The target was a DUF2750 domain-containing protein from Acinetobacter.

Target sequence: MLILGKLKNNHTFWNVDYMEVTLDQVRSVFEDVRQNRMTREEASVWAFSVISASDNDSLTLIPNEKKDKVWKGIEFLGGIDLIGIPDGYLFNEEDIIIAMTELI

Starting nanobody, numbered sequentially along the chain: QVQLVESGGGMVQPGGSLRLSCAASGFTSSNPFMSWVRRAPGKGPEWVSTIYQRSGYTSYADSVKGRFTISRDNAKNTLYLQMNSLKPEDTALYYCATVTYPGSGSFDHWGQGTQVTVSS

The predicted pose of the binder on its target:
């Protein structure tokens, strides 16, 4: 396991966290949003943190053979909070269910 | 500098076709998706279509399903929108757009747009 650096503003401490993401974790985030345990905004923030870890070569997807499904879920979650009309999300509850069934 | 540049707009008769392009450059981090959004005269923005960066999954607004096709050429870092069976109500300024800051519910990077005019 690599020791990762993490940047801290207050004393020049530098540390980058290693992130592991499983398909089951992605499915749990979808369910947490559906059950109002997590907001869509929080899920989007989490999805971008996974993308950031990937950009920094600090991401492991488990298991590797399911990485395509993991990415489908992460990328959908990245935009799950987008507003499509003034009073509603771009993706409604049915769209989330379809994404869970067809993407992950 | 992040830069999105649309092209391929123009004037076309109802039933015609156009292909829009969006050249992307200057991104220092990955984005989960790219989208087409349009703004008709006197109206707010209307989402048209999204393509997801790594997965390639596509989605469409009901008003354009079956007529429009979004695609991407990763080697050219270019997004496309093939528009067939165009209608007068498709007249709009078409933008490509994406999100770099999560949690706001808004597209935060836009091109300048390319005009599509459908009239006889």
């Amino acid at each position: 396991m690599l020791i990762l650096g993490k940047l801290k503003n207050n004393h020049t401490f530098w540390n980058v966290d290693y992130m592991e993401v499983t398909l089951d974790q992605v499915r749990s985030v979808f369910e947490d949003v559906r059950q109002n345990r997590m907001t869509r905004e929080e899920a989007s923030v989490w999805a971008f943190s996974v993308i950031s870890a990937s950009d920094n070569d600090s991401l492991t997807l488990i298991p590797n053979e399911k990485k395509d499904k993991v990415w489908k879920g992460i990328e959908f979650l990245g935009g799950i909070d987008l507003i499509g009309i003034p009073d509603g999300y771009l993706f409604n509850e049915e769209d989330i269910i379809i994404a869970m069934t067809e993407l992950i | 500098q992040v830069q999105l540049v649309e092209s391929g707009g123009g004037m076309v008769q109802p039933g015609g076709s156009l292909r829009l392009s969006c050249a992307a450059s200057g991104f220092t981090s990955s984005n989960p998706f790219m989208s087409w959004v349009r703004r008709a005269p006197g109206k707010g923005p209307e989402w048209v279509s999204t393509i997801y960066q790594r997965s390639g999954y596509t989605s469409y607004a009901d008003s354009v399903k079956g007529r429009f096709t979004i695609s991407r050429d990763n080697a050219k870092n270019t997004l496309y929108l093939q528009m067939n069976s165009l209608k007068p109500e498709d007249t709009a300024l078409y933008y490509c757009a994406t999100v770099t800051y999560p949690g706001s519910g808004s597209f935060d990077h836009w091109g300048q747009g390319t005009q599509v005019t459908v009239s006889s």

All structures and effects described here were computed, and none was measured by experiment.

The first step, Phe33Trp in the binder's CDR1, yielded a design predicted to grip the target far less firmly than its parent, the best design so far. Phe33 had rested against target Gly79 and Leu82. With tryptophan, no reliable binding mode emerged, perhaps because the larger ring lacked room.

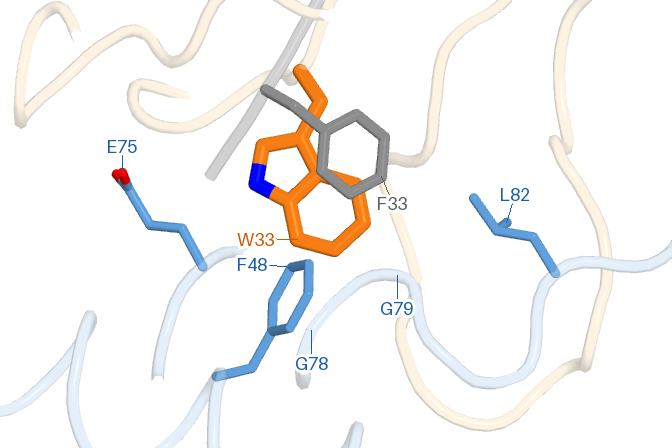
Phe33Trp, with the old side chain gray, the new one orange, and target residues including Gly79 and Leu82 blue. Here and below, any dashes link polar atoms that lie close in one sampled model; the description keeps to bonds found in a majority of the models.

Following Tyr57Trp/Ser104Gly, predicted affinity decreased relative to the parent. In CDR2, Trp57 kept tyrosine's contact with target Leu103 and added Phe76. In CDR3, Gly104 lost the backbone hydrogen bond that serine had made to target Asp81. This step alone could not separate their effects.

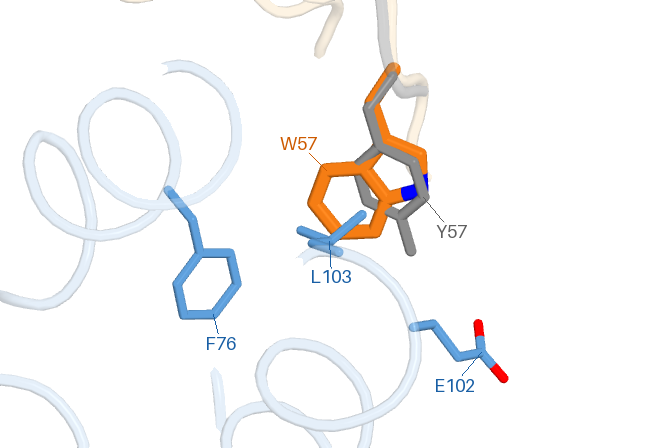
Tyr57Trp beside target Phe76, Glu102 and Leu103.

The Phe107Leu variant was set against the parent, and its modelled binding was far inferior. Both CDR3 side chains touched target Leu82, but elsewhere binder Ser30 and Gln53 each lost a hydrogen bond and Pro102 left target Ser44, although binder Ser29 gained a bond to target Asp55. The aromatic ring may have helped seat the whole nanobody.

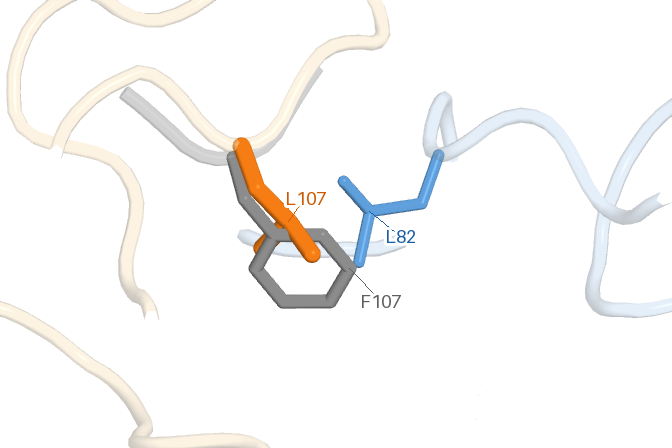
Phe107Leu beside target Leu82.

Ser104Gly alone gave a binder expected to hold the target less firmly than the parent. The backbone bond to target Asp81 disappeared again, so that loss did not require Trp57. Glycine can form the same bond in principle, but its flexibility probably let the loop drift.

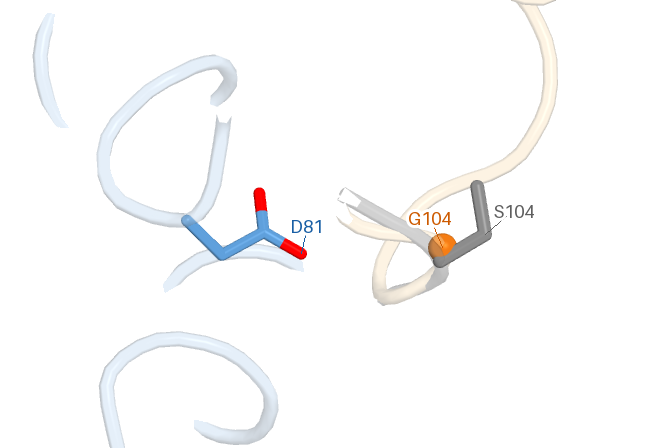
Ser104Gly beside target Asp81.

Computed affinity fell far below the parent's after Pro32Phe in CDR1. Phenylalanine kept proline's contacts with target Phe48, Ile51 and Glu75 and also reached Gly78. However, binder Gln53 lost its bond to target Glu75, and Pro102 its contact with target Ser44, suggesting that the added bulk displaced the other loops.

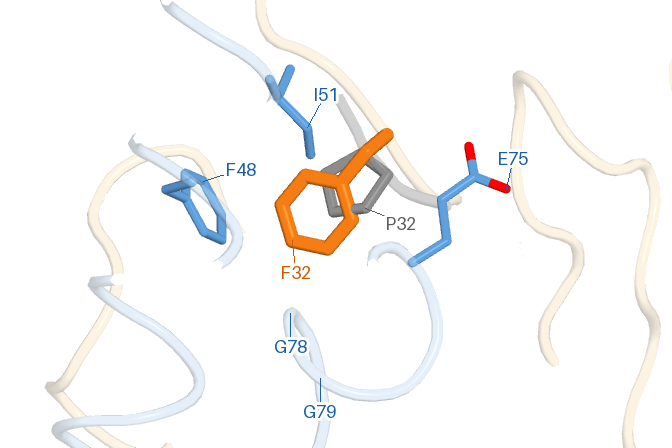
Pro32Phe among target Phe48, Ile51, Glu75 and Gly78.

Compared with the parent, Arg54Lys/Gly105Phe showed far poorer predicted binding and could not be placed dependably on the target. In CDR2, Arg54 had hydrogen-bonded to target Ser54 and Glu75 and lain against Trp71. In CDR3, the Gly105 backbone had bonded to target Asp81 and Ile83. Either change could have been responsible.

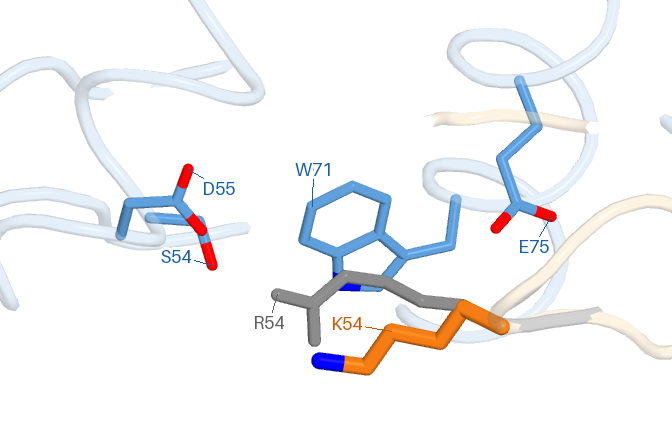
Arg54Lys with target Ser54, Asp55, Trp71 and Glu75.

Tyr57Trp/Gly105Thr produced a much weaker modelled grip than the parent's. Trp57 again reached target Phe76, while Thr105 kept the backbone bond to target Ile83 and pressed against it and Glu41. Yet binder residues 103, 104 and 105 all lost their backbone bonds to target Asp81. This turn apparently had little room for a side chain at 105.

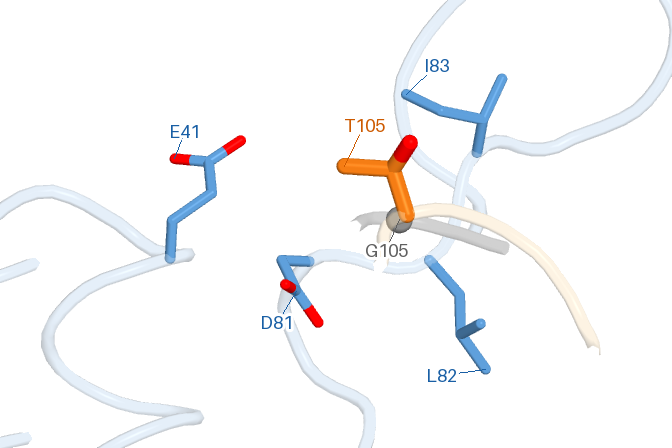
Gly105Thr with target Glu41, Asp81, Leu82 and Ile83.

With Ser104Thr, predicted affinity increased over the parent, until then still the starting design, and the change was carried forward. Threonine made the same backbone bond to target Asp81, so the contacts did not explain the gain. Its branched side chain may have steadied the turn, which would also fit glycine's opposite effect.

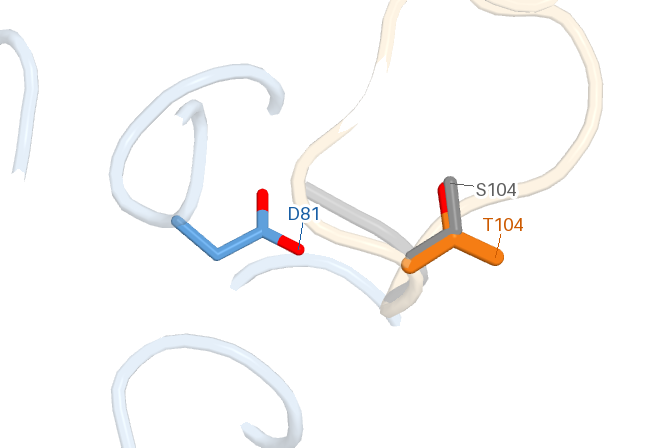
Ser104Thr beside target Asp81.

The Gln53Ser/Ser106Gly variant was set against this new parent, and its computed binding was inferior. Position 53 in CDR2 lost its backbone bond to target Glu75, while position 106 in CDR3 only grazed target Leu82 before and after. The missing bond or a looser CDR3 could have accounted for the decline.

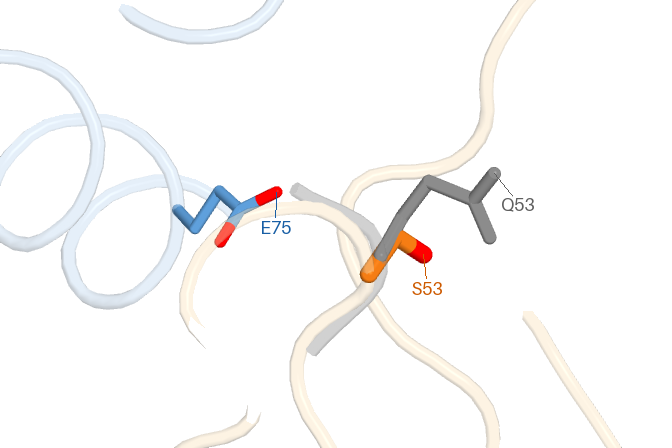
Gln53Ser beside target Glu75.

Ser29Phe/Gln53Ser yielded a binder predicted to grip less firmly than the parent. In CDR1, Ser29 had just brushed target Asp55, and phenylalanine found no lasting partner. This time Ser53 retained the backbone bond to target Glu75, leaving the decline without a clear explanation in the contacts.

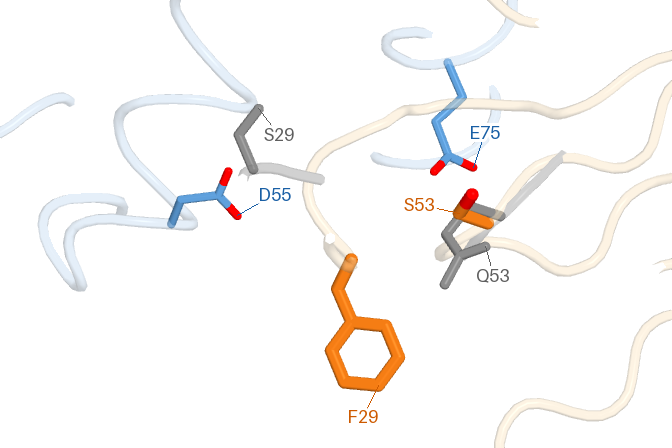
Ser29Phe and Gln53Ser with target Asp55 and Glu75.

After Ser55Gly/Gly103Glu, expected affinity dropped sharply from the parent's, and the modelled complex became unreliable. Ser55 in CDR2 had touched target Lys72 and bonded to Glu75 through both backbone and side chain. The Gly103 backbone had bonded to target Asp81. Removing the hydroxyl and placing a carboxylate near that aspartate were both plausible costs.

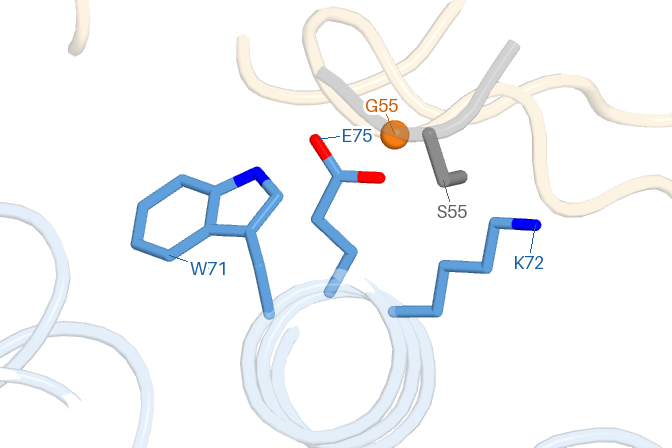
Ser55Gly with target Trp71, Lys72 and Glu75.

Against the parent, Asn31Ile/Val99Arg showed superior predicted binding, and both changes were kept. Position 31 in CDR1 made no steady target contact either way. In CDR3, Arg99 preserved valine's packing against target Phe48, while adding a hydrogen bond to the Gly78 backbone and a salt bridge with Asp81. Binder Phe33 also reached target Gly78 and Gly103 bonded to target Ser44, though Gln53 lost its bond to target Glu75. Arginine's reach and charge seemed the likelier cause, but it was not tested alone.

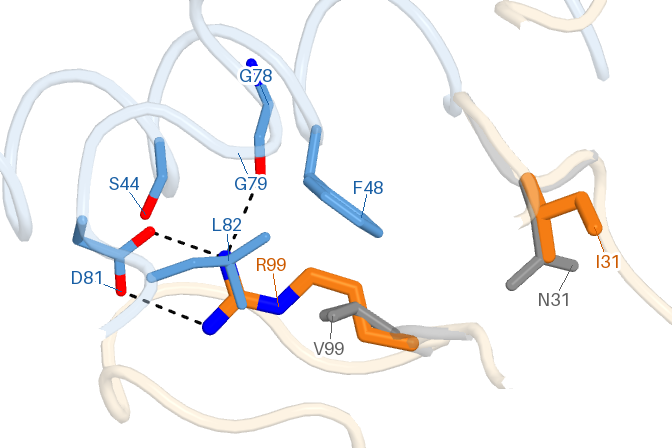
Asn31Ile and Val99Arg with target residues including Phe48, Gly78 and Asp81.

Ser30Tyr/Arg99Tyr gave a far weaker computed hold than the updated parent. In CDR1, Tyr30 kept the backbone bond to target Asp55 but traded serine's side-chain bond for one to Glu75, adding contacts with Ile51 and Trp71. Tyr99 packed more broadly and hydrogen-bonded to target Asp81, but the salt bridge vanished, as did the bonds from binder Gly103 to target Ser44 and from Thr104 to target Asp81. Extra packing apparently could not compensate.

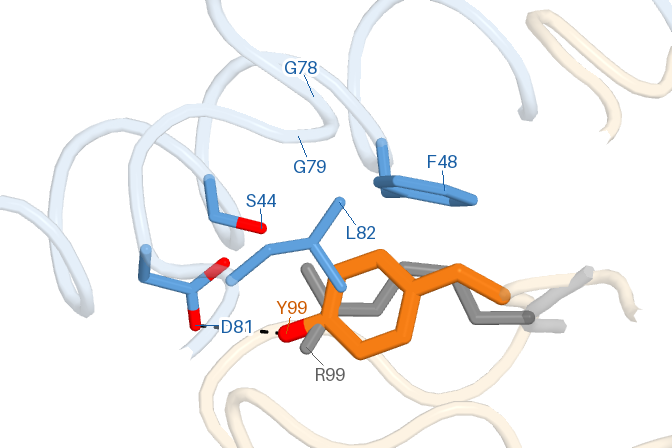
Arg99Tyr among target Phe48, Gly79, Asp81 and Leu82.

Predicted affinity decreased greatly from the parent's following Tyr57His/Arg99Gly, with no trustworthy arrangement of the complex. Glycine removed the side chain that had spanned target Phe48, Gly78 and Asp81, while histidine put a smaller, more polar ring where tyrosine had met target Leu103. Both may have contributed.

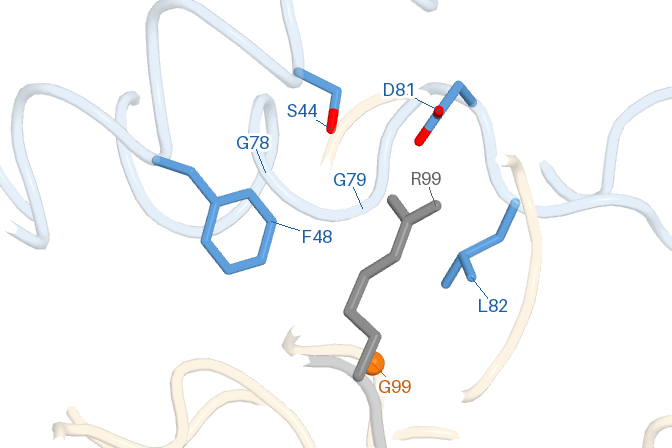
Arg99Gly with target Phe48, Gly78 and Asp81.

When Ser29Arg/Arg99Asn was compared with the parent, its modelled binding was far inferior. Arg29, like serine, hardly reached target Asp55. Asn99 only skimmed target Phe48 and Leu82, and binder Phe33 left target Gly78, although Gln53 regained its bond to target Glu75. Short, neutral asparagine probably could not stand in for arginine.

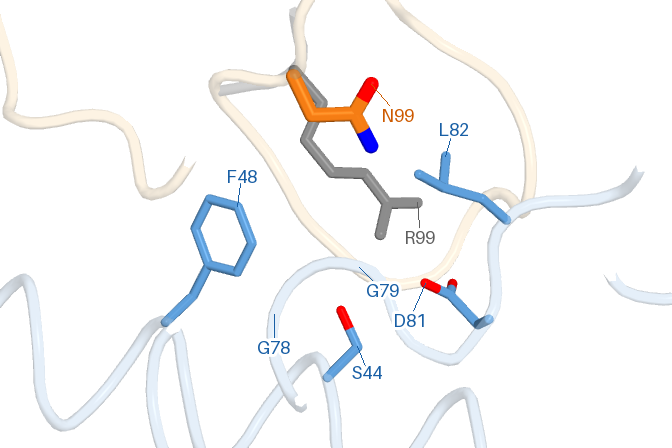
Arg99Asn with target Phe48, Asp81 and Leu82.

Tyr57Val/Tyr101Thr yielded a binder predicted to grip more firmly than the parent, and both changes were retained. Val57 kept the contact with target Leu103 and added Lys72, while binder Gln53 recovered its bond to target Glu75. Position 101 in CDR3 remained at the fringe of target Phe48. Compact valine may have let CDR2 settle, but the two effects were not separated.

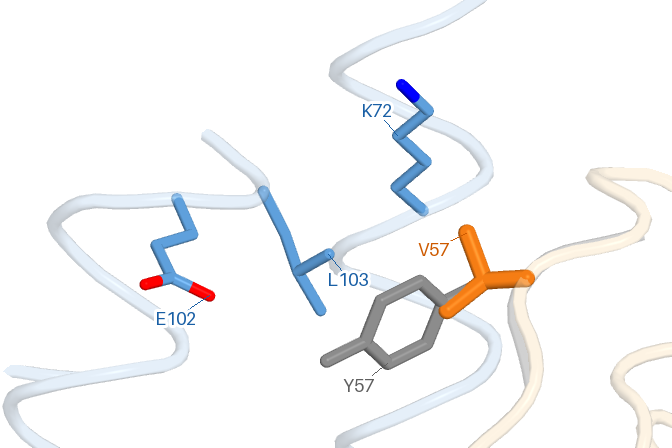
Tyr57Val beside target Lys72, Glu102 and Leu103.

The best design overall carried Asn31Ile/Tyr57Val/Val99Arg/Tyr101Thr/Ser104Thr. Its interface was confidently modelled, and its predicted binding was far better than the starting nanobody's.

Final sequence: QVQLVESGGGMVQPGGSLRLSCAASGFTSSIPFMSWVRRAPGKGPEWVSTIYQRSGVTSYADSVKGRFTISRDNAKNTLYLQMNSLKPEDTALYYCATRTTPGTGSFDHWGQGTQVTVSS

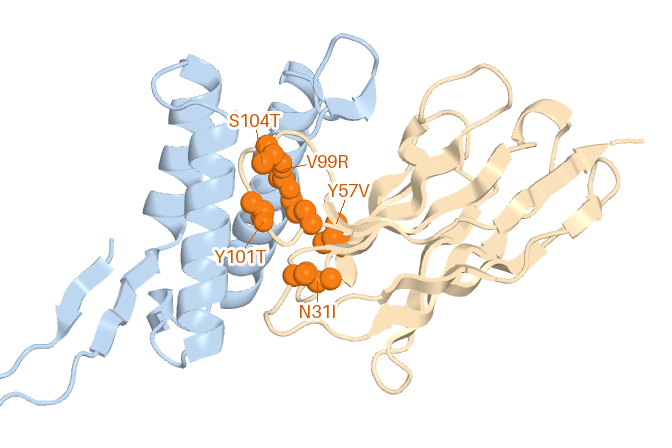
The final complex, with the target pale blue, the binder pale orange, and side chains that differ from the start as orange spheres.

Taken together, the predictions favored a binder organized around two acidic target residues, Asp81 and Glu75. Asp81 was served by the backbone of Gly103, Thr104 and Gly105 and by a long, positive arginine at 99, which also lay against target Phe48. Glu75 was met by the ring of binder Tyr52, the backbones of Gln53, Arg54 and Ser55, and the Ser55 hydroxyl. Around these, the favored binder had phenylalanines at 33 and 107 against target Leu82, compact prolines at 32 and 102 against target Phe48, and a serine at 30 bonded to target Asp55. A small hydrophobic residue suited position 57, at least alongside Thr101.

The predictions disfavored larger rings at binder positions 32 and 33, leucine at 107 and glycine at 104. On the less direct evidence of paired changes, they also argued against adding side chains at 103 or 105 and against replacing Gln53 or Arg99. Added bulk repeatedly fared poorly when its new contacts came at the expense of existing hydrogen bonds.